# Reading an Antibody Interface on a Helical, Aromatic Surface

## The site and the starting design

One phenylalanine gives this site its character: it sits on a helix of the target, where side chains from two different antibody loops press against it. The target is the ubiquinol-cytochrome C chaperone from Hyphomicrobiales, and the binder is an antibody Fv, made of a VH and a VL domain.

Target sequence: MIFNFFRRGRNDPAVTAVYVAIVAQARQPHFYARLGVPDTLEGRFDMMVLHAVLLFHRFSGEGAAARDFGQKVFDTFFLDMDRSLRELGASDEGMKKKITRMAEVFYGCADAYASALDAGDDAALALALDRNVFMNAPDGAQTESRSLADYTRAASGALAAQDPAAIVAGTLTWIDPAPFGPRSGGTTGANASPERVE

Starting design: VH: EVQLVESGGGLVQPGGSLRLSCAASGFNIRFRLMTWVRQAPGKGLEWVSYIYMFSDSTYYADSVKGRFTISRDNSKNTLYLQMNSLRAEDTAVYYCARMFFPLDHSYMDVWGQGTLVTVSS VL: DIQMTQSPSSLSASVGDRVTITCQASQDISDYLNWYQQKPGKAPKLLIYDATSLQTGVPSRFSGSGSGTDFTFTISSLQPEDIATYYCQQSYKYPSTFGQGTKVEIK

Backbone model:
């Protein structure tokens, strides 16, 4: 074991439910198909990090029970990444380097996103997302850092409105990303088709 | 730039109390495992205490358990060490350090410059 | 607690010499051993983590090897700026413990 995860990562149905909700939201097709997040292992990891940081940011001012729950979700996240990398054939030596790099990405994202959210600085948030989610987008890809920042701000606000006791019981809801972009490529602010969603 | 700056050291009598502060910049301590390490004059390094991220679970060396309390204020990005019932053998330079991983099996990738505590009559 | 024993406690060597420091753990610690450099009057600095991994920005003349109980730290060609005390530290089991240090001087 490179990390001592199993002392911290004991299964709890509520923790599992919240972790599954993070993974499910991070995989919403809108982020990739419409906002230009790279549909790669790295892009999917970046979106999981974004949603994990939103949860941890939501809990950082709460009491010990919510903070302990956040720790269990964090442990579950890294245990799942370790398992996934081993299933892809990573050696024990390669695992240390990959987990170290993943931790560096997580810390960089957590610092940048939390600081921008705390300051109410939408430009800083969009820049942070551009650097952390879109830096490796293919040449010519249409990327939507501002639309993703708008989603992130709204998702943070929606989490702030949720009862932390409900979240630690396993009930976490995410907002629909669909209203957030795309803005690029001549897309109008309103969908004009007869089937458009309001 | 990532920095840790300790303060609050000084001369104190045996049985006295002192609170050390460690101001962090360039990163958020709320996402990190933070630690204190001390070094008596002319001696080696001794781990003192650490505090887990999220849970605020705390751990102490046997030599300080029950007398020292590690804590943090995430809103000020500051780590603290409350030292009570001080003894002459607590005389040391006290360093705060950042652990690289938030979990076990970690290492101290950033150190402050230290603050001297002298416990003397 | 896991006892960490360094050898030698001090050494003197010439610029350009190969310097070797050993660290022995009182029980198997896998590869959870780190090496720190402390220059006179300064805070410690991480050089090597997990026995063999070189920290970013650390010159390649520094290296580490070993696993289990026996670990080695090497400076392939000693430079004047390498005058310091070097500490090993196990991170395998709580509480984390350090070796007593090895002082390196230029003769």
């Amino acid at each position: 074991m490179i990390f001592n995860f199993f002392r911290r990562g004991r299964n709890d149905p509520a923790v599992t439910a919240v972790y599954v909700a993070i993974v499910a939201q991070a995989r919403q097709p809108h982020f990739y198909a419409r906002l230009g997040v790279p549909d790669t292992l790295e892009g999917r990891f970046d979106m999981m990090v974004l949603h994990a940081v939103l949860l941890f940011h939501r809990f950082s001012g709460e009491g010990a029970a919510a903070r302990d729950f956040g720790q269990k979700v964090f442990d579950t996240f890294f245990l799942d990444m370790d398992r996934s990398l081993r299933e892809l054939g990573a050696s024990d030596e390669g695992m240390k380097k990959k987990i170290t790099r993943m931790a560096e990405v997580f810390y960089g994202c957590a610092d940048a996103y939390a600081s921008a959210l705390d300051a109410g600085d939408d430009a800083a948030l969009a820049l942070a997302l551009d650097r952390n989610v879109f830096m490796n987008a293919p040449d010519g890809a249409q990327t939507e850092s501002r639309s993703l920042a708008d989603y992130t701000r709204a998702a943070s606000g929606a989490l702030a409105a949720q009862d932390p006791a409900a979240i630690v019981a396993g009930t976490l809801t995410w907002i629909d990303p669909a209203p957030f972009g795309p803005r690029s490529g001549g897309t109008t602010g309103a969908n004009a088709s007869p089937e458009r969603v309001e | 730039e990532v920095q840790l700056v300790e303060s609050g050291g000084g001369l104190v009598q045996p049985g006295g109390s002192l609170r050390l502060s460690c101001a962090a910049s360039g990163f958020n301590i709320r996402f990190r495992l933070m630690t204190w390490v001390r070094q008596a004059p002319g001696k080696g390094l001794e781990w003192v205490s650490y505090i887990y991220m999220f849970s605020d679970s705390t751990y102490y060396a046997d030599s300080v358990k029950g007398r020292f309390t590690i804590s943090r204020d995430n809103s000020k990005n500051t780590l603290y060490l409350q030292m009570n019932s001080l003894r002459a053998e607590d005389t040391a330079v006290y360093y705060c350090a950042r652990m690289f991983f938030p979990l076990d099996h970690s290492y101290m990738d950033v150190w402050g410059q230290g603050t001297l505590v002298t416990v003397s009559s | 607690d896991i006892q960490m024993t360094q050898s030698p406690s001090s050494l003197s060597a010439s610029v350009g010499d190969r310097v070797t420091i050993t660290c022995q753990a009182s029980q198997d610690i896998s590869d959870y051993l780190n090496w720190y450099q402390q220059k006179p009057g300064k805070a410690p600095k991480l050089l090597i983590y997990d026995a063999t991994s070189l920290q970013t920005g650390v010159p390649s003349r520094f290296s580490g090897s070993g696993s289990g109980t026996d670990f080695t730290f090497t400076i392939s060609s000693l430079q004047p700026e390498d005058i310091a005390t070097y500490y090993c530290q196990q991170s395998y089991k709580y509480p984390s413990t350090f070796g007593q240090g090895t002082k390196v001087e230029i003769k």

Residues are numbered sequentially along each chain. Binder residues always carry their chain, VH or VL; a residue named without one belongs to the target.

The phenylalanine is Phe74. In the starting design VH Met53 and VH Phe54 from CDR-H2 pack against it, as do VH Pro102 and VH Leu103 from CDR-H3. Charged pairs surround this greasy centre: VH Arg30 with Asp118, VH Asp56 with Arg67, and both VL Asp31 and VL Asp50 with Lys96. All structures and binding effects described here come from computation, not from measurement.

## The tip of CDR-H2

The first variant carries two mutations, VH Phe54→Trp and VH Ser55→Ile, and its predicted affinity falls sharply. Before the change, VH Phe54 packs on Phe56, Gln71 and Phe74, while VH Ser55 lies against Asp68. Neither new side chain is placed reliably by the model. Tryptophan may simply be too large here, but the pair cannot be separated. The starting design remains the best design so far.

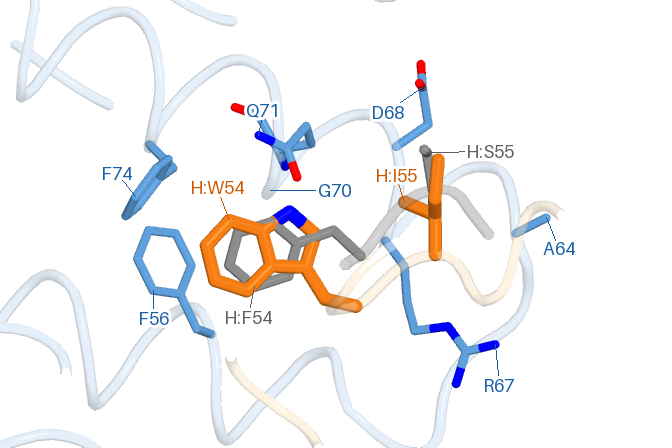
VH Phe54→Trp and VH Ser55→Ile near Phe56, Asp68, Gln71 and Phe74, with the old side chains gray, the new ones orange and the target's residues blue. Throughout, dashed lines are the polar contacts of just the one model drawn; some don't hold up in repeat predictions, and the text doesn't count them.

The next variant has a single mutation, VH Phe54→Leu, and is superior by the score, by a plain margin. VH Leu54 still packs on Phe56, Gln71 and Phe74, while its backbone hydrogen bond passes from Arg67 to Gln71. A smaller apolar side chain probably suits this spot better than a bulky ring. VH Leu54 is carried forward.

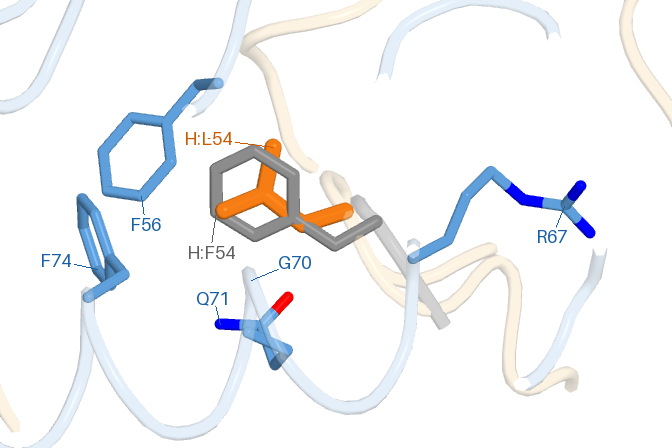
VH Phe54→Leu beside Phe56, Arg67, Gln71 and Phe74.

VH Ser57→Glu, also tested alone, leaves predicted affinity about level. The serine makes no lasting contact with the target; the glutamate comes close to Asp68, which has the same negative charge. That repulsion might be expected to cost something, yet little changes, perhaps because the position lies at the margin of the interface. The serine stays.

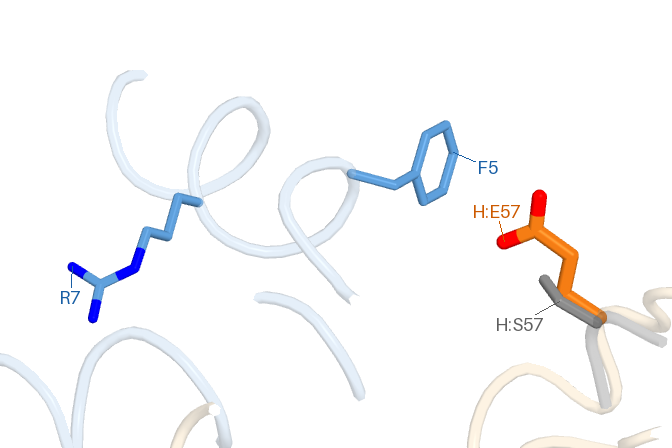
VH Ser57→Glu, drawn with Phe5 and Arg7.

## The light-chain edge and its neighbours

VL Tyr94→Asp, in CDR-L3, is neither superior nor inferior by the score. The tyrosine packs on Ile2. The aspartate touches Met1 and Ile2, and its side chain hydrogen-bonds to the backbone of Ile2 and Phe3. Losing the large aromatic ring may offset those new bonds. The best design so far keeps the tyrosine.

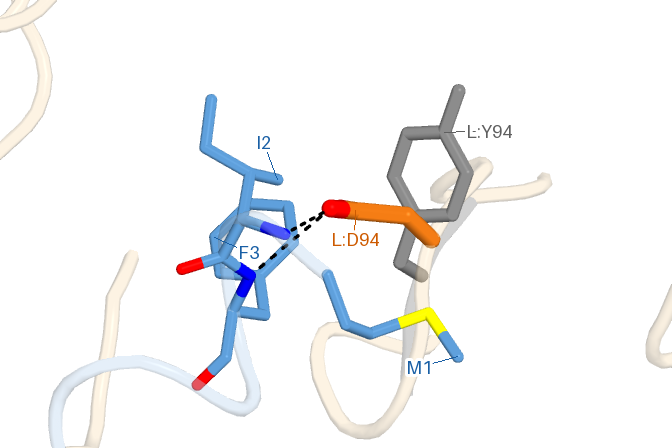
VL Tyr94→Asp at Met1, Ile2 and Phe3.

VH Ser55→His and VH Asp104→Leu come together in the next variant, and predicted affinity drops by a large margin. VH Ser55 had packed on Asp68, whereas VH Asp104 had only grazed Met1. With no dependable placement for either replacement, the contacts cannot say which mutation does the harm. Both are dropped.

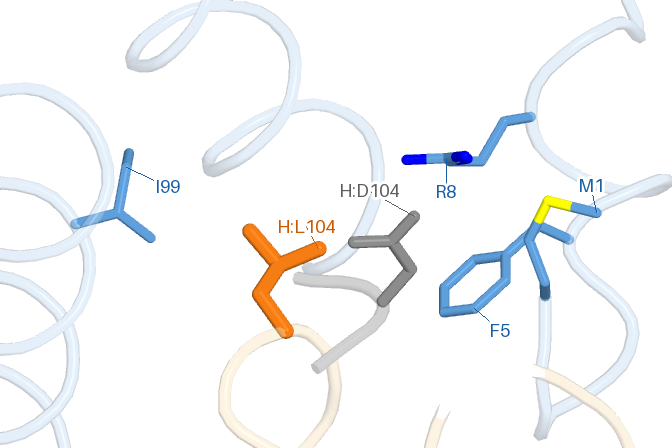
VH Asp104→Leu near Met1, Phe5, Arg8 and Ile99, with the variant laid onto the earlier design's pose.

VH Met53→Gln is paired with VL Ser96→Thr, and this variant is plainly superior by the score. VH Met53 packs on Phe74 alone; VH Gln53 packs on both Gln71 and Phe74. VL Ser96 had a marginal contact with Ile2, and VL Thr96 has none that lasts. A polar side chain beside Gln71 is a reasonable source of the gain, but the binder also shifts and the mutations are not tested apart. Both join the best design so far.

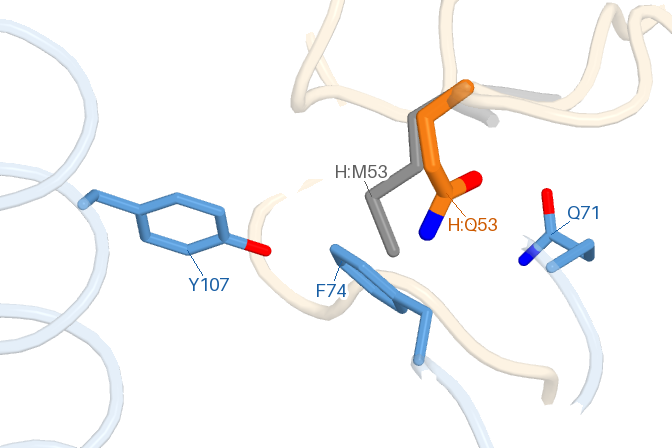
VH Met53→Gln beside Gln71, Phe74 and Tyr107.

## CDR-H1 and CDR-H3 around Tyr107

With VH Arg32→Leu and VH Phe101→Val together, predicted affinity falls steeply. VH Arg32 had packed on Tyr107, and VH Phe101 on Met1 and Ile99. The model is unsure where either new side chain goes. Both replacements are smaller, so lost packing is a possible cause, shared between them. Neither is kept.

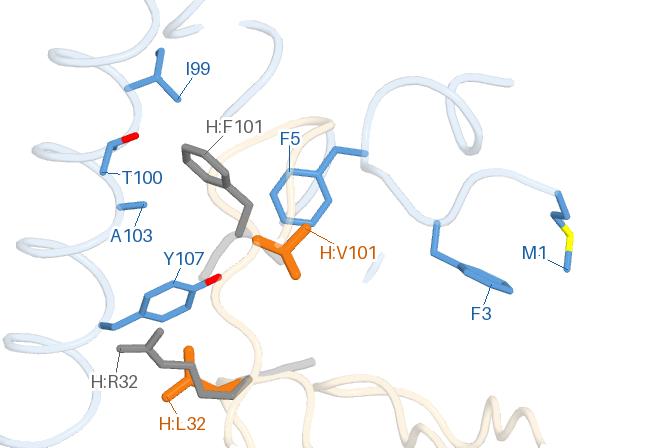
VH Arg32→Leu and VH Phe101→Val around Met1, Ile99 and Tyr107.

VH Tyr107→Gly and VL Ser53→Arg make a variant that is far inferior by the score. VH Tyr107 had brushed Thr100, a contact that glycine does not hold. VL Arg53 now packs on Lys96, putting two positive charges together, which may be unfavorable. The binder also moves, and VH Phe100 gives up its contacts with Ala103 and Glu104, so the blame stays divided. The best design so far is unchanged.

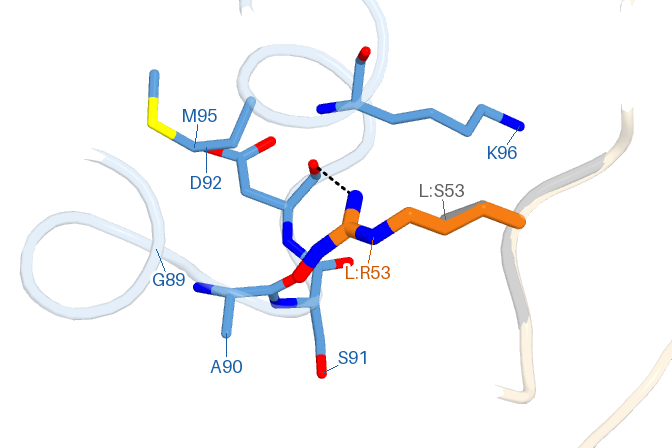
VL Ser53→Arg near Met95 and Lys96, with the old binder laid onto the new pose.

VH Ser57→Asn and VH Pro102→Leu together bring a large fall in predicted affinity. VH Asn57 makes only a glancing contact with Asp68. VH Leu102 keeps Phe74 and Phe78 and adds Ile99 and Ala103, so its own packing cannot explain the loss. Elsewhere, VH Gln53 and VH Leu54 lose contacts with Gln71 as the binder shifts. Giving up proline's rigid ring may contribute. Proline and serine both stay.

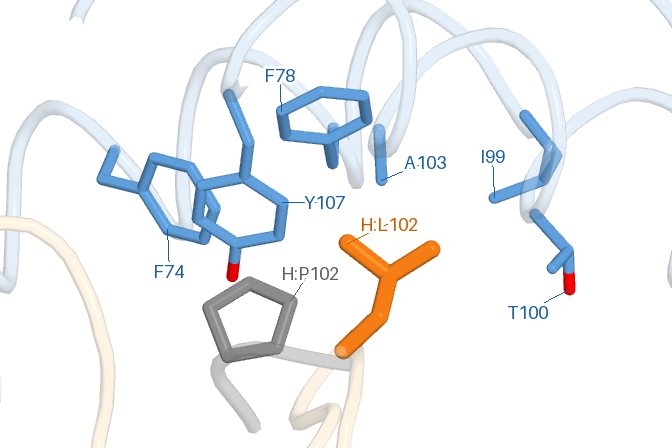
VH Pro102→Leu among Phe74, Phe78, Ile99 and Ala103.

VH Gln53→Ile stands alone, and it too is far inferior by the score. VH Gln53 packs on Gln71 and Phe74; VH Ile53 keeps Phe74, gains Tyr107 and loses Gln71. An apolar side chain is likely a poorer partner for the polar Gln71. Glutamine remains in the best design so far.

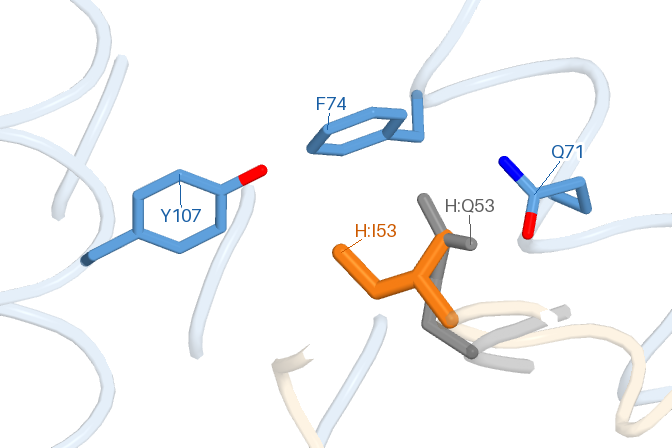
VH Gln53→Ile beside Gln71, Phe74 and Tyr107.

VH Arg32→Trp and VH Pro102→Tyr are tried as a pair, and predicted affinity again falls a long way. VH Arg32 had packed on Tyr107, and VH Pro102 on Phe74 and Phe78. Neither aromatic replacement finds a trustworthy position in the model. Added bulk may be hard to fit, though the contacts settle nothing. The pair is set aside.

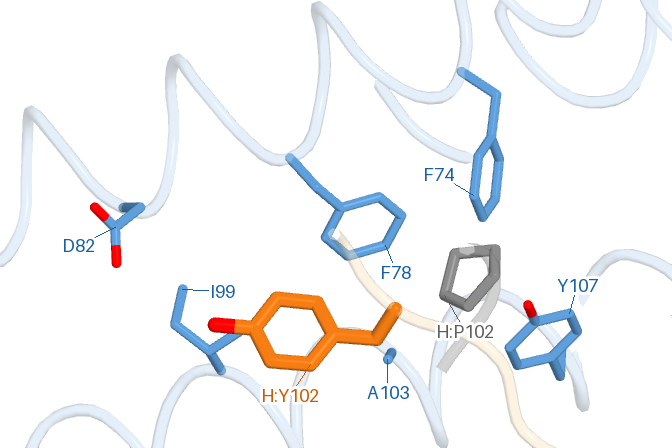
VH Pro102→Tyr near Phe74, Phe78, Ile99 and Tyr107.

## The CDR-H1 end at Asp111

Combining VH Asn28→Leu with VH Tyr107→Phe gives a plain rise in predicted affinity. VH Leu28 keeps the backbone hydrogen bond to Asp111 and packs on that residue, but the asparagine's side-chain bond to Ser115 is gone. VH Phe107 loses the tyrosine's faint contact with Thr100, while VH Arg30 gains a hydrogen bond to Ser60. These contacts do not clearly account for the improvement, nor do they divide it. Both mutations are carried forward.

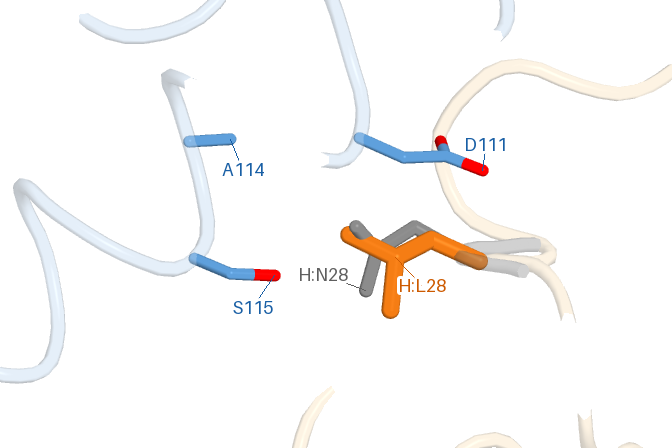
VH Asn28→Leu at Asp111, Ala114 and Ser115.

VH Leu28→Asn and VH Gln53→Met restore the starting residues at two positions, and the variant is far inferior by the score. VH Asn28 has only slight contact with Asp111 and Ser115, without the backbone bond. VH Met53 keeps Phe74 but not Gln71, again consistent with a polar preference there. How the loss splits is unknown. VH Leu28 and VH Gln53 stay.

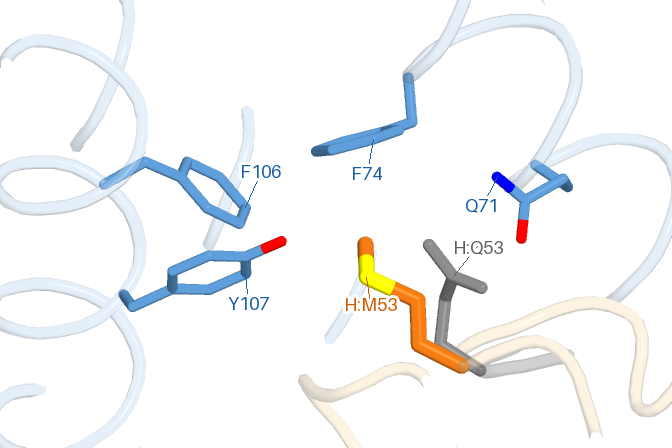
VH Gln53→Met beside Gln71, Phe74 and Tyr107.

## CDR-H3 and the charged rim

VH Phe101→Val with VL Tyr94→Ser lowers predicted affinity plainly, though not drastically. VH Phe101 packs on Ile99 and Ala103; VH Val101 packs on Phe3 instead. VL position 94 has little contact before or after. Valine is smaller and probably fills the space less well, but the second mutation clouds the reading. The best design so far stands.

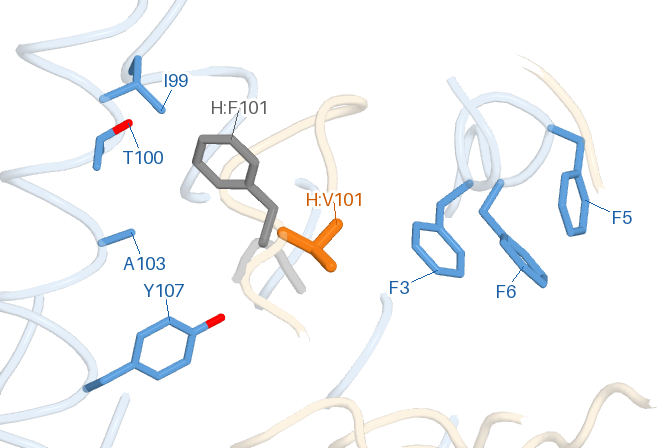
VH Phe101→Val among Phe3, Ile99, Ala103 and Tyr107.

VH Phe101→Val returns with VH His105→Arg, and this variant is also inferior by the score, to a moderate degree. VH Val101 now has just a weak contact with Tyr107. VH His105 had packed on Phe5, while VH Arg105 packs on Lys96, where like charges may repel. The two effects cannot be weighed separately. Neither mutation is kept.

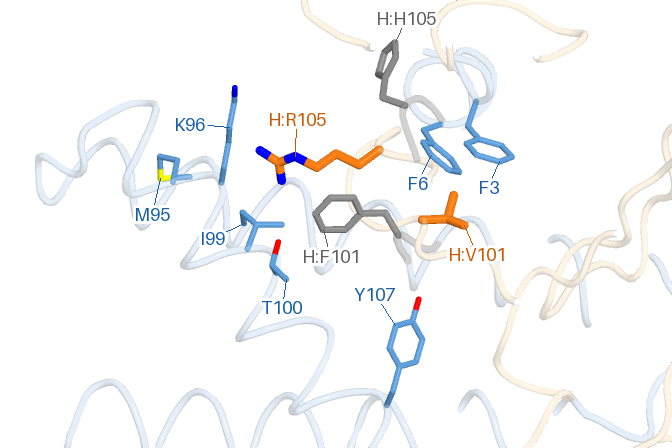
VH Phe101→Val and VH His105→Arg around Lys96, Ile99 and Tyr107.

VH Arg30→Lys and VH His105→Lys together produce a plain drop in predicted affinity. VH Lys30 retains the salt bridge with Asp118 but loses the hydrogen bond to Ser60. VH Lys105 leaves Phe5 for Asn4, perhaps a loss because lysine has no aromatic ring to set against phenylalanine. Either change could matter. Arginine and histidine remain.

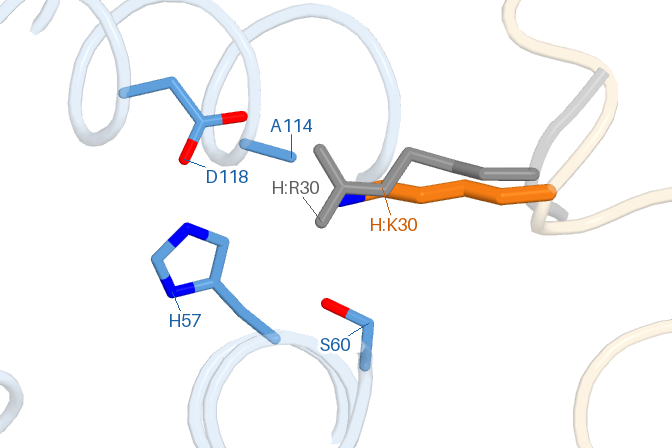
VH Arg30→Lys near His57, Ser60 and Asp118.

VH Pro102→Gly and VL Asp31→Lys form a variant whose predicted affinity falls heavily. VH Pro102 had packed on Phe74 and Phe78, and VL Asp31 had formed a salt bridge with Lys96. The model gives no firm position for either new residue. Lysine would reverse the charge facing Lys96, a likely penalty, but glycine's share is unknown. Both are rejected.

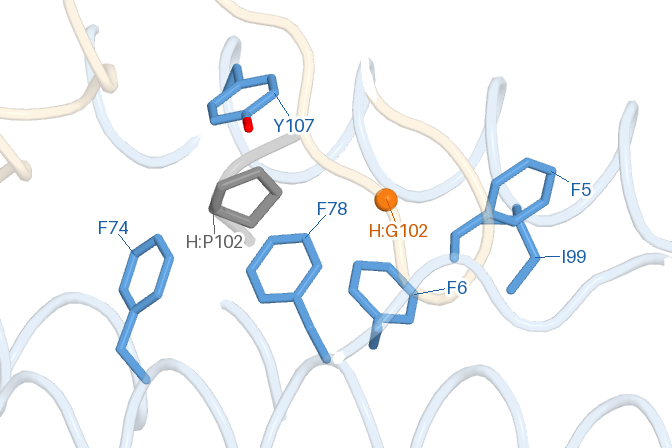
VH Pro102→Gly near Phe74, Phe78 and Tyr107, with the variant laid onto the earlier design's pose.

The overall best is therefore the design carrying VH Leu28, VH Gln53, VH Leu54, VH Phe107 and VL Thr96. Its predicted affinity is far above that of the starting design.

Final design: VH: EVQLVESGGGLVQPGGSLRLSCAASGFLIRFRLMTWVRQAPGKGLEWVSYIYQLSDSTYYADSVKGRFTISRDNSKNTLYLQMNSLRAEDTAVYYCARMFFPLDHSFMDVWGQGTLVTVSS VL: DIQMTQSPSSLSASVGDRVTITCQASQDISDYLNWYQQKPGKAPKLLIYDATSLQTGVPSRFSGSGSGTDFTFTISSLQPEDIATYYCQQSYKYPTTFGQGTKVEIK

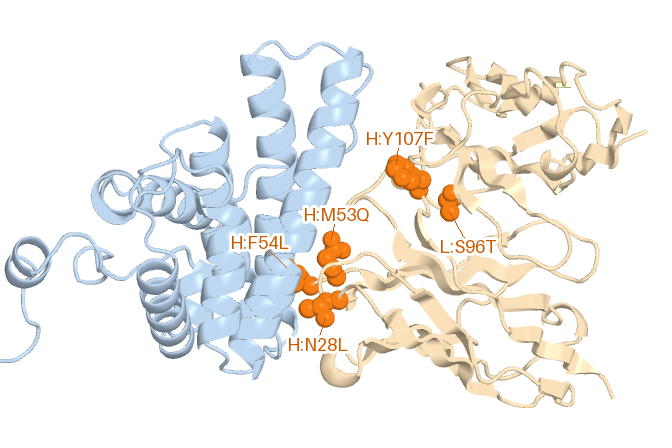
The whole final complex, with the target pale blue, the binder pale orange and the side chains that differ from the start shown as orange spheres.

## What this target wants from a binder

The predictions favor a CDR-H2 tip that is polar at VH 53, to meet Gln71 and Phe74, and apolar but modest in size at VH 54. These are the firmest lessons, since isoleucine at 53 and leucine at 54 were each tested alone. Serine at VH 55 is the safer choice beside Asp68, although both of its replacements came with other mutations.

In CDR-H3, the predictions favor phenylalanine at VH 101, proline at VH 102 against Phe74 and Phe78, and histidine at VH 105 against Phe5. Every alternative at these positions scored lower, but always in company. The same doubt applies in CDR-H1 to leucine at VH 28, to arginine at VH 30 facing Asp118, and to arginine at VH 32 against Tyr107.

Around Lys96, acidic VL residues look suitable, and added positive charge is best avoided. VH 57 and VL 94 seem more forgiving: an acidic residue at either, tested alone, changed little. Extra contacts are not a goal in themselves, as leucine at VH 102 shows.